User: A tyrosine on one of the target's helices lies against several binder side chains at once. The target is the N-terminal domain of a type I restriction enzyme R protein (HSDR_N) from Cytophagales, and the design is a 65-residue minibinder.

Target: MLTKLSLPEVKFQTQVKDSKTFIFDVIRKKYIMLTPEEWVRQHFVHYLIANEYPKSLINVESGLHYNNLQKRSDVIVYDRQGSPFLLIECKASSVMLTQQAVNQALMYNYVLKSKYLAITNGLHHLYYKIDYEKGGSELLKELPPFEMTYDNT

Starting binder: FWKLAKMVVEIAQRNPDKEEEILERFADWLEENPFATDEDDYEFAESMLKELLGEEYDSAVKAVQ

This is the structural model for those sequences.
Amino acid sequence: MLTKLSLPEVKFQTQVKDSKTFIFDVIRKKYIMLTPEEWVRQHFVHYLIANEYPKSLINVESGLHYNNLQKRSDVIVYDRQGSPFLLIECKASSVMLTQQAVNQALMYNYVLKSKYLAITNGLHHLYYKIDYEKGGSELLKELPPFEMTYDNT
Amino acid sequence: FWKLAKMVVEIAQRNPDKEEEILERFADWLEENPFATDEDDYEFAESMLKELLGEEYDSAVKAVQ
């Protein structure tokens, strides 16, 4: 049974095949087998889009550029210059967001160098701004706004 | 933790033949030990790096300090 999340409700396109439920992923444009973690990830992707994150800059599971690590299911948003902007680590809603879960994401992000980091289990959400010069992270109240393009002309 | 993560990643990047293994082992430790303290994390990192780098451990640590 899928848990109701603290993210905005989404009417997903779903289908059942061989007694398994699949959910349509609007980024990868295909049906993905629904798991508790995928439920969270798909909700969060729609949350990003609803908050004006450009859909074309959101990458799911296939957008990681550092292939020397064992991959986990991640969402990466790039800025308009192709640099990592937000790394999102999605967990199933049954998973507690411990300090060590945050620490693991921080380590991966130190490799990736994303400006922001999010860790979510769909019920609780942690957002961080990363300061590479001073070394550290700042907990944010909410999802950071996507990089706004200012007219510099 | 930030300082420990920085040390581990920088040592890994300076030792590319061991880089993937260093990062993978530390990531696995963090995932498998959700309630470990910062001291526990440091002790694991130290032990792992000594195992992988052997006699070069001390110089590798000094190079990133």

How do they meet?

Model: That tyrosine, Tyr110, touches Trp2, Lys6, Val9 and Glu10 of the binder's first helix. The binder's second helix crosses target Asn103, Gln104 and Met107. All structures and outcomes here are computed from models of the interface, not measured.

User: Each trial alters the best binder so far, the parent sequence. Is Leu30Val worth synthesizing for tighter binding?

Model: No, it is predicted to bind worse. Leu30, in the second helix, rests against target Asn103 and Gln104. Valine is shorter and less suited to helices, which may explain why the variant cannot be placed reliably.

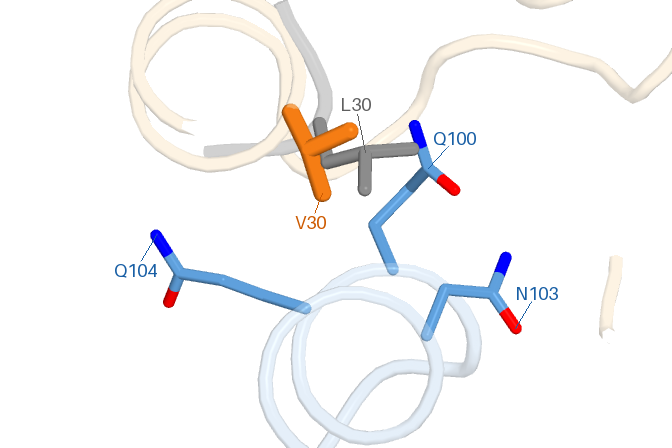
Leu30Val near target Gln100, Asn103 and Gln104, with the old side chain gray, the new orange and target residues blue. These views use one predicted model apiece and draw its polar contacts as dashes; the discussion ignores those that don't recur across predictions.

User: Is binding lost with Phe1Tyr + Glu31Trp?

Model: Yes, predicted binding declines. Phe1 touches target Asn103, and Glu31 forms a salt bridge with target Arg72 that tryptophan cannot make. The new pose is uncertain, and neither substitution can be blamed alone.

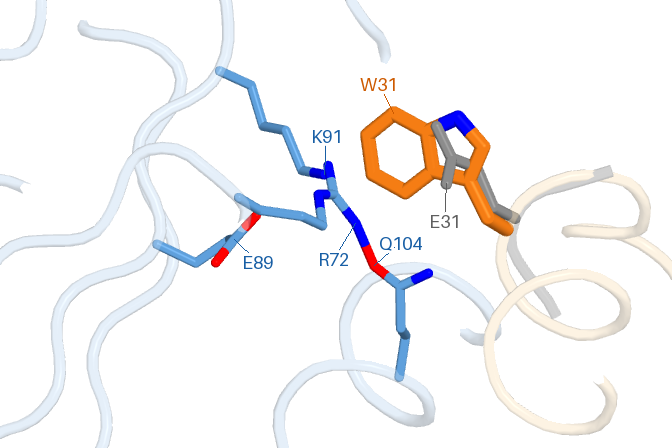
Glu31Trp laid onto the parent's pose, near target Arg72, Glu89, Lys91 and Gln104.

User: Would Leu23Lys + Phe35Thr hurt how the binder sticks?

Model: Yes, it is predicted to hurt, and no dependable pose emerges. Leu23 meets target Leu69, while Phe35, in a loop, covers target Met96 and Thr98. Replacing both with polar residues plausibly sacrifices hydrophobic contact.

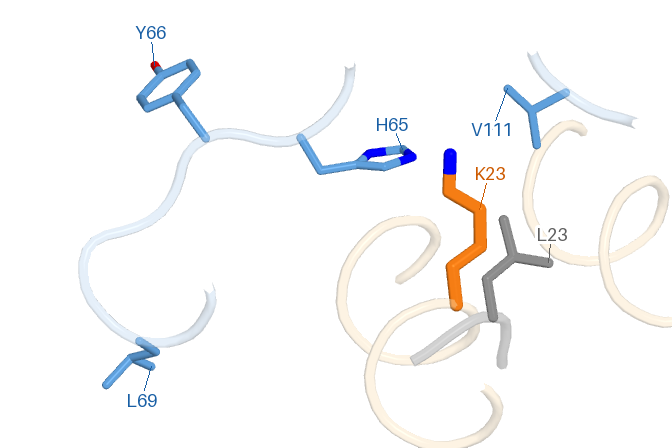
Leu23Lys near target His65, Tyr66, Leu69 and Val111.

User: Does Phe26Ile + Asn33Ile improve recognition?

Model: No, modelled recognition worsens. Phe26 lies against target Met107, and Asn33 makes a backbone hydrogen bond with target Gln100. Branched isoleucines might spoil either fit, but the pose is too uncertain to tell.

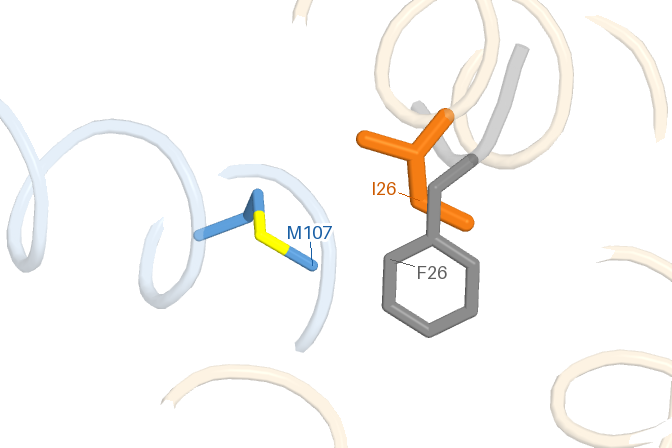
Phe26Ile beside target Met107.

User: Imagine the parent sequence with only Pro16Arg. How would affinity compare?

Model: Predicted affinity is comparable. Neither residue makes lasting contact with the target from this loop, so the parent sequence stays.

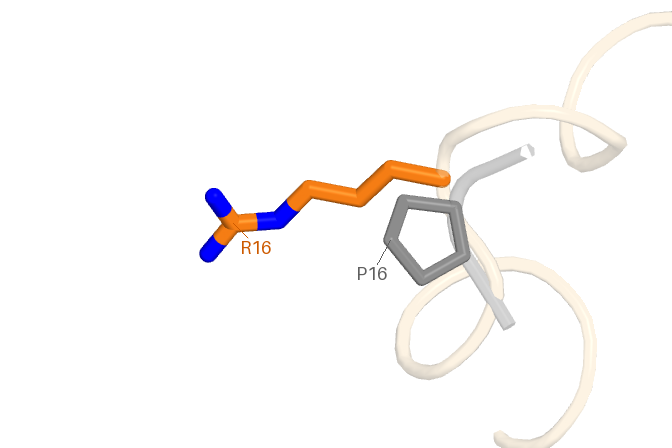
Pro16Arg, with no target residue close enough to draw.

User: Is Glu24Asp + Lys62Ala worth making?

Model: Probably not; computed binding looks unchanged. Asp24 gains a salt bridge to target Arg72 where Glu24 has no stable partner, yet no benefit follows. Position 62, in the fourth helix, stays out of the interface. Neither substitution is kept.

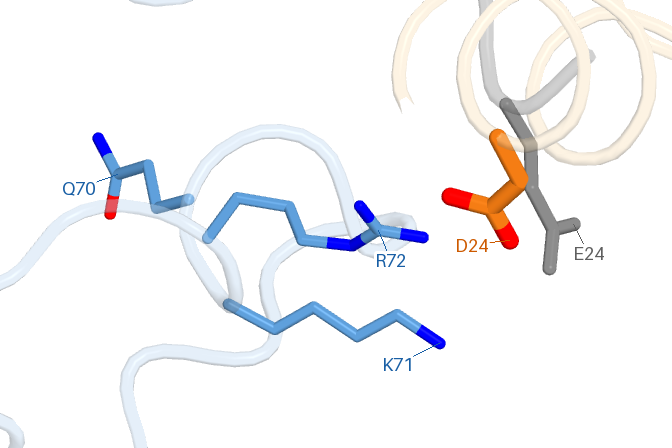
Glu24Asp near target Gln70, Lys71 and Arg72.

User: Does Trp2Phe + Asp41Asn cost any binding?

Model: No, a large gain is predicted, and this becomes the parent sequence. Phe2 keeps tryptophan's contacts with target Tyr110, Ile130, Tyr132 and Gly135 and adds Gly136, while binder Glu10 now also leans on Tyr110. In the third helix, Asn41 hydrogen-bonds to target Gln100 as aspartate does. This trial cannot divide the credit.

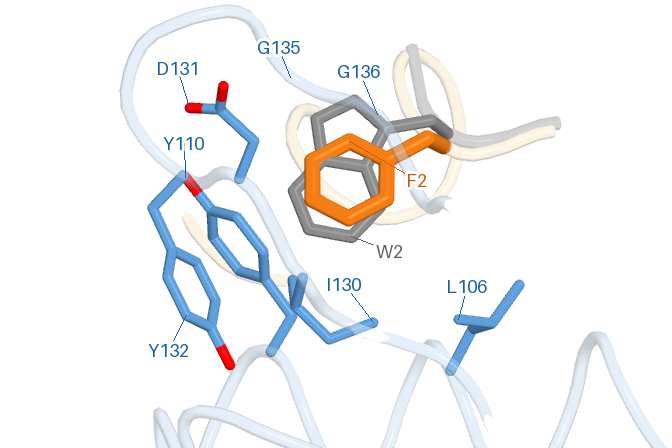
Trp2Phe among target Leu106, Tyr110, Ile130, Tyr132, Gly135 and Gly136.

User: Would Phe35Tyr hurt?

Model: No, the models suggest no real effect. Either ring touches target Met96, and the hydroxyl appears to add nothing. Phenylalanine stays.

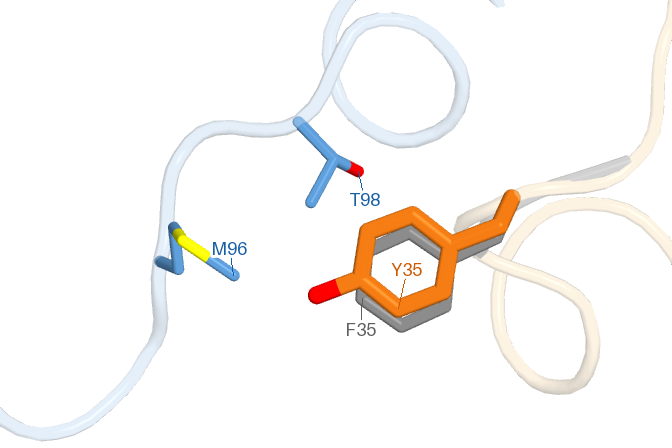
Phe35Tyr near target Met96 and Thr98.

User: Does Ala5Met + Glu24Asp + Phe35Tyr confer better recognition?

Model: Yes, predicted recognition improves, and all three carry forward. Ala5 only grazes target Met107, whereas Met5 reaches Leu106, Met107 and Tyr110, a hydrophobic patch suited to its long, flexible side chain. Asp24 merely brushes the target's His65 to Asn67, Tyr35's contacts are faint, and binder Glu10 loses its extra packing on Tyr110. Methionine is the likeliest contributor, though it is not tested alone.

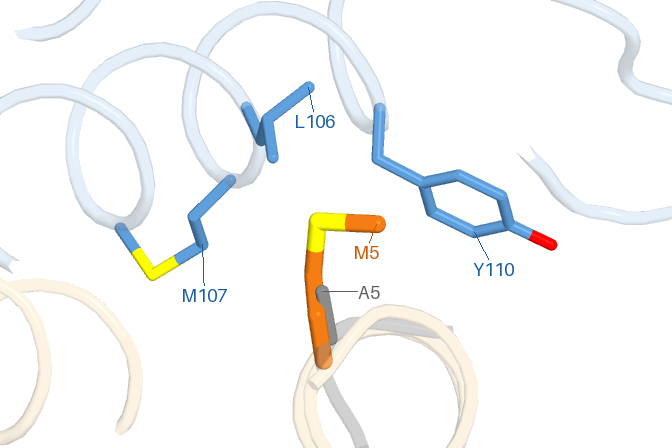
Ala5Met beside target Leu106, Met107 and Tyr110.

User: How would a version differing only by Leu30Lys compare?

Model: Its predicted affinity is far lower, with no trustworthy pose. Leucine's contact with target Asn103 and Gln104 probably shields this spot from water, making a charge costly despite the polar neighbours.

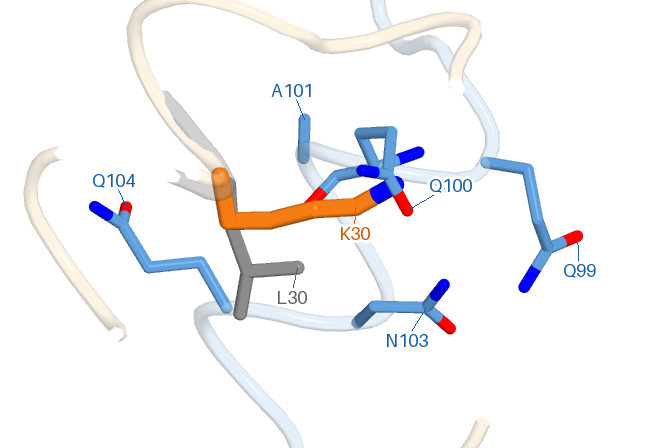
Leu30Lys laid onto the parent's pose, near target Gln100, Asn103 and Gln104.

User: Is Leu23His + Leu30Arg worth synthesizing?

Model: No, it is expected to bind far worse and cannot be positioned with confidence. Leu23 now only skims target Met107 and Val111, while Leu30 still presses on Asn103 and Gln104. Arginine may repeat lysine's problem, although histidine could contribute.

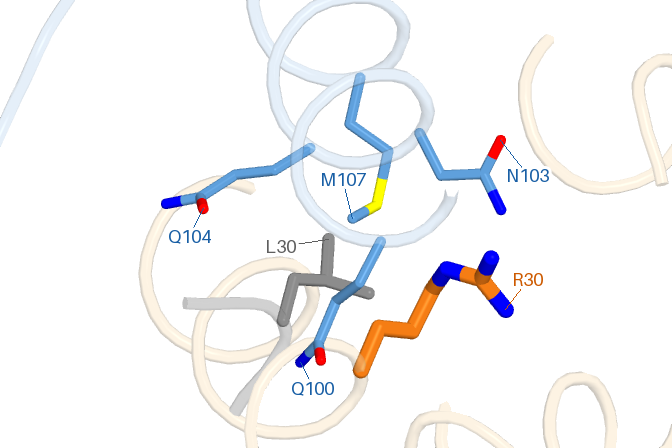
Leu30Arg near target Gln100, Asn103, Gln104 and Met107.

User: Is binding lost with Phe2Met?

Model: Yes, modelled binding declines. Phe2 sits against target Tyr110, Ile130, Gly135 and Gly136, but methionine just grazes Leu106 and Gly135. Binder Met5 also loses Leu106. A flat ring seems to cover this glycine-lined surface better.

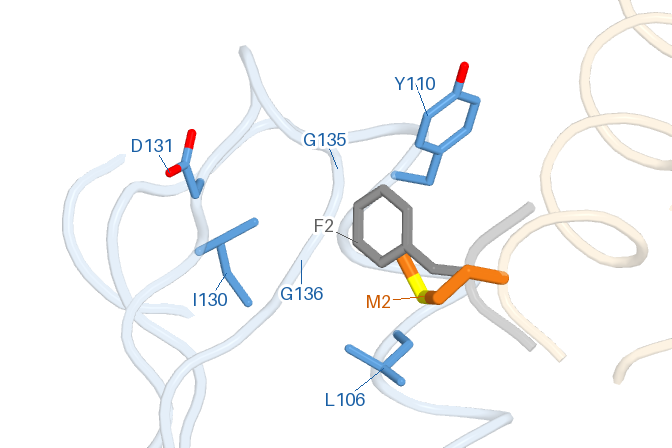
Phe2Met near target Leu106, Tyr110, Ile130, Gly135 and Gly136.

User: Would Asn41Asp hurt binding?

Model: Yes, it is predicted to hurt. Both residues hydrogen-bond to target Gln100, so the contacts do not explain it. A neutral amide may be easier to bury than a carboxylate. The reversal suggests Asn41 contributes to the earlier gain.

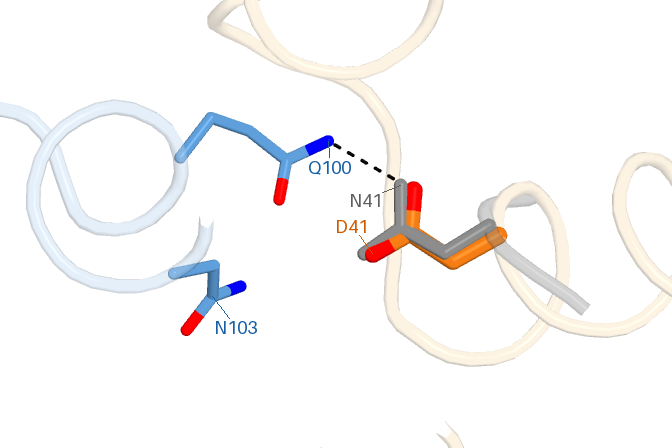
Asn41Asp near target Gln100 and Asn103.

User: Does Asp24Ser + Asp28Ala + Leu30Phe improve recognition?

Model: No, computed recognition is about the same, so none is kept. Phe30 retains target Asn103 and Gln104 and adds Gln100. Ser24 shifts its light contacts to target Leu69 and Gln70, and Ala28 gives up a faint one with Tyr66. A larger hydrophobic residue seems tolerated at 30, at least in this combination.

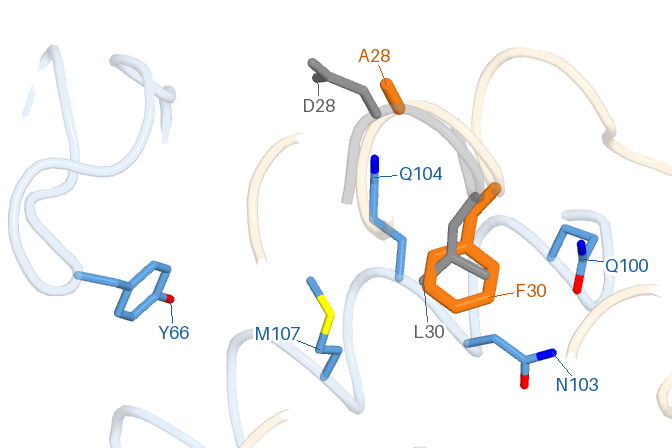
Leu30Phe and Asp28Ala near target Tyr66, Gln100, Asn103, Gln104 and Met107.

User: Imagine only Phe2Trp changes. How would affinity compare?

Model: Predicted affinity is higher, making this the parent sequence. The larger ring keeps phenylalanine's contacts and also reaches target Tyr132, and binder Asp28 gains a salt bridge to target Lys71. This further suggests that Asn41 drives the gain from Trp2Phe + Asp41Asn.

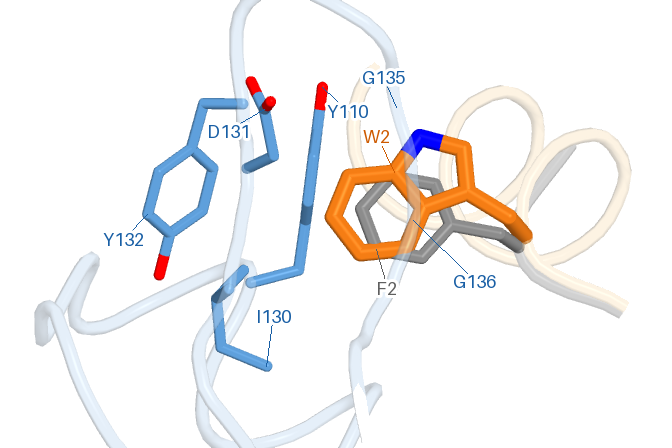
Phe2Trp among target Tyr110, Ile130, Tyr132, Gly135 and Gly136.

User: Is Trp2Ile + Glu31Gln + Tyr35Trp worth making?

Model: No, predicted binding is far worse. Ile2 keeps only a glancing contact with target Gly135. Gln31 loses glutamate's salt bridge, now with target Lys71, and just brushes Lys91 and Gln104. Trp35 settles more firmly than tyrosine, against target Met96 and Thr98, but the lost ring and charge probably outweigh that.

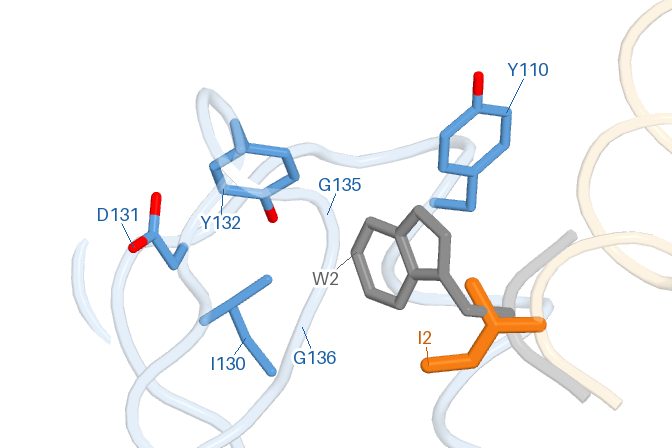
Trp2Ile near target Tyr110, Ile130, Tyr132, Gly135 and Gly136.

User: Which design comes out best?

Model: The one carrying Ala5Met + Glu24Asp + Phe35Tyr + Asp41Asn, with Trp2 restored. It is predicted to bind far better than the start, with a confidently modelled interface.

Final binder: FWKLMKMVVEIAQRNPDKEEEILDRFADWLEENPYATDEDNYEFAESMLKELLGEEYDSAVKAVQ

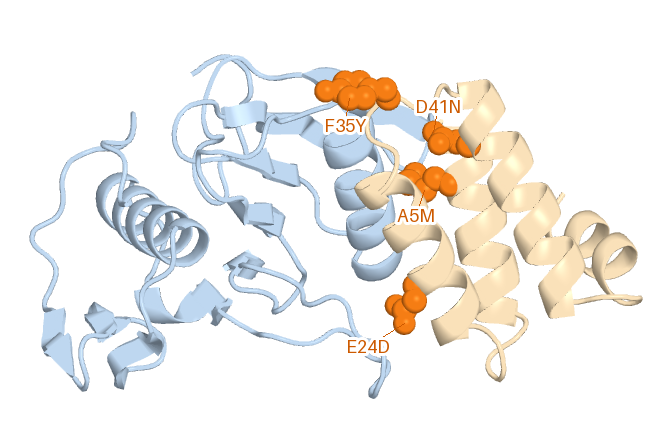
The final complex, with the target pale blue, the binder pale orange and side chains that differ from the start as orange spheres.

User: What does this target want from a binder?

Model: The predictions favor a large aromatic at binder position 2, preferably tryptophan, spanning target Tyr110, Ile130, Tyr132 and the two glycines. They favor a sizeable hydrophobic residue at 30 against target Asn103 and Gln104, and asparagine over aspartate at 41, facing Gln100. Evidence from combined substitutions also supports Met5 against target Leu106 and Met107, Phe26 against Met107, and Glu31 near Lys71. Binder Lys6, Val9 and Glu10 surround target Tyr110 but remain untested.

The models disfavor non-aromatic residues at 2, and valine or a positive charge at 30.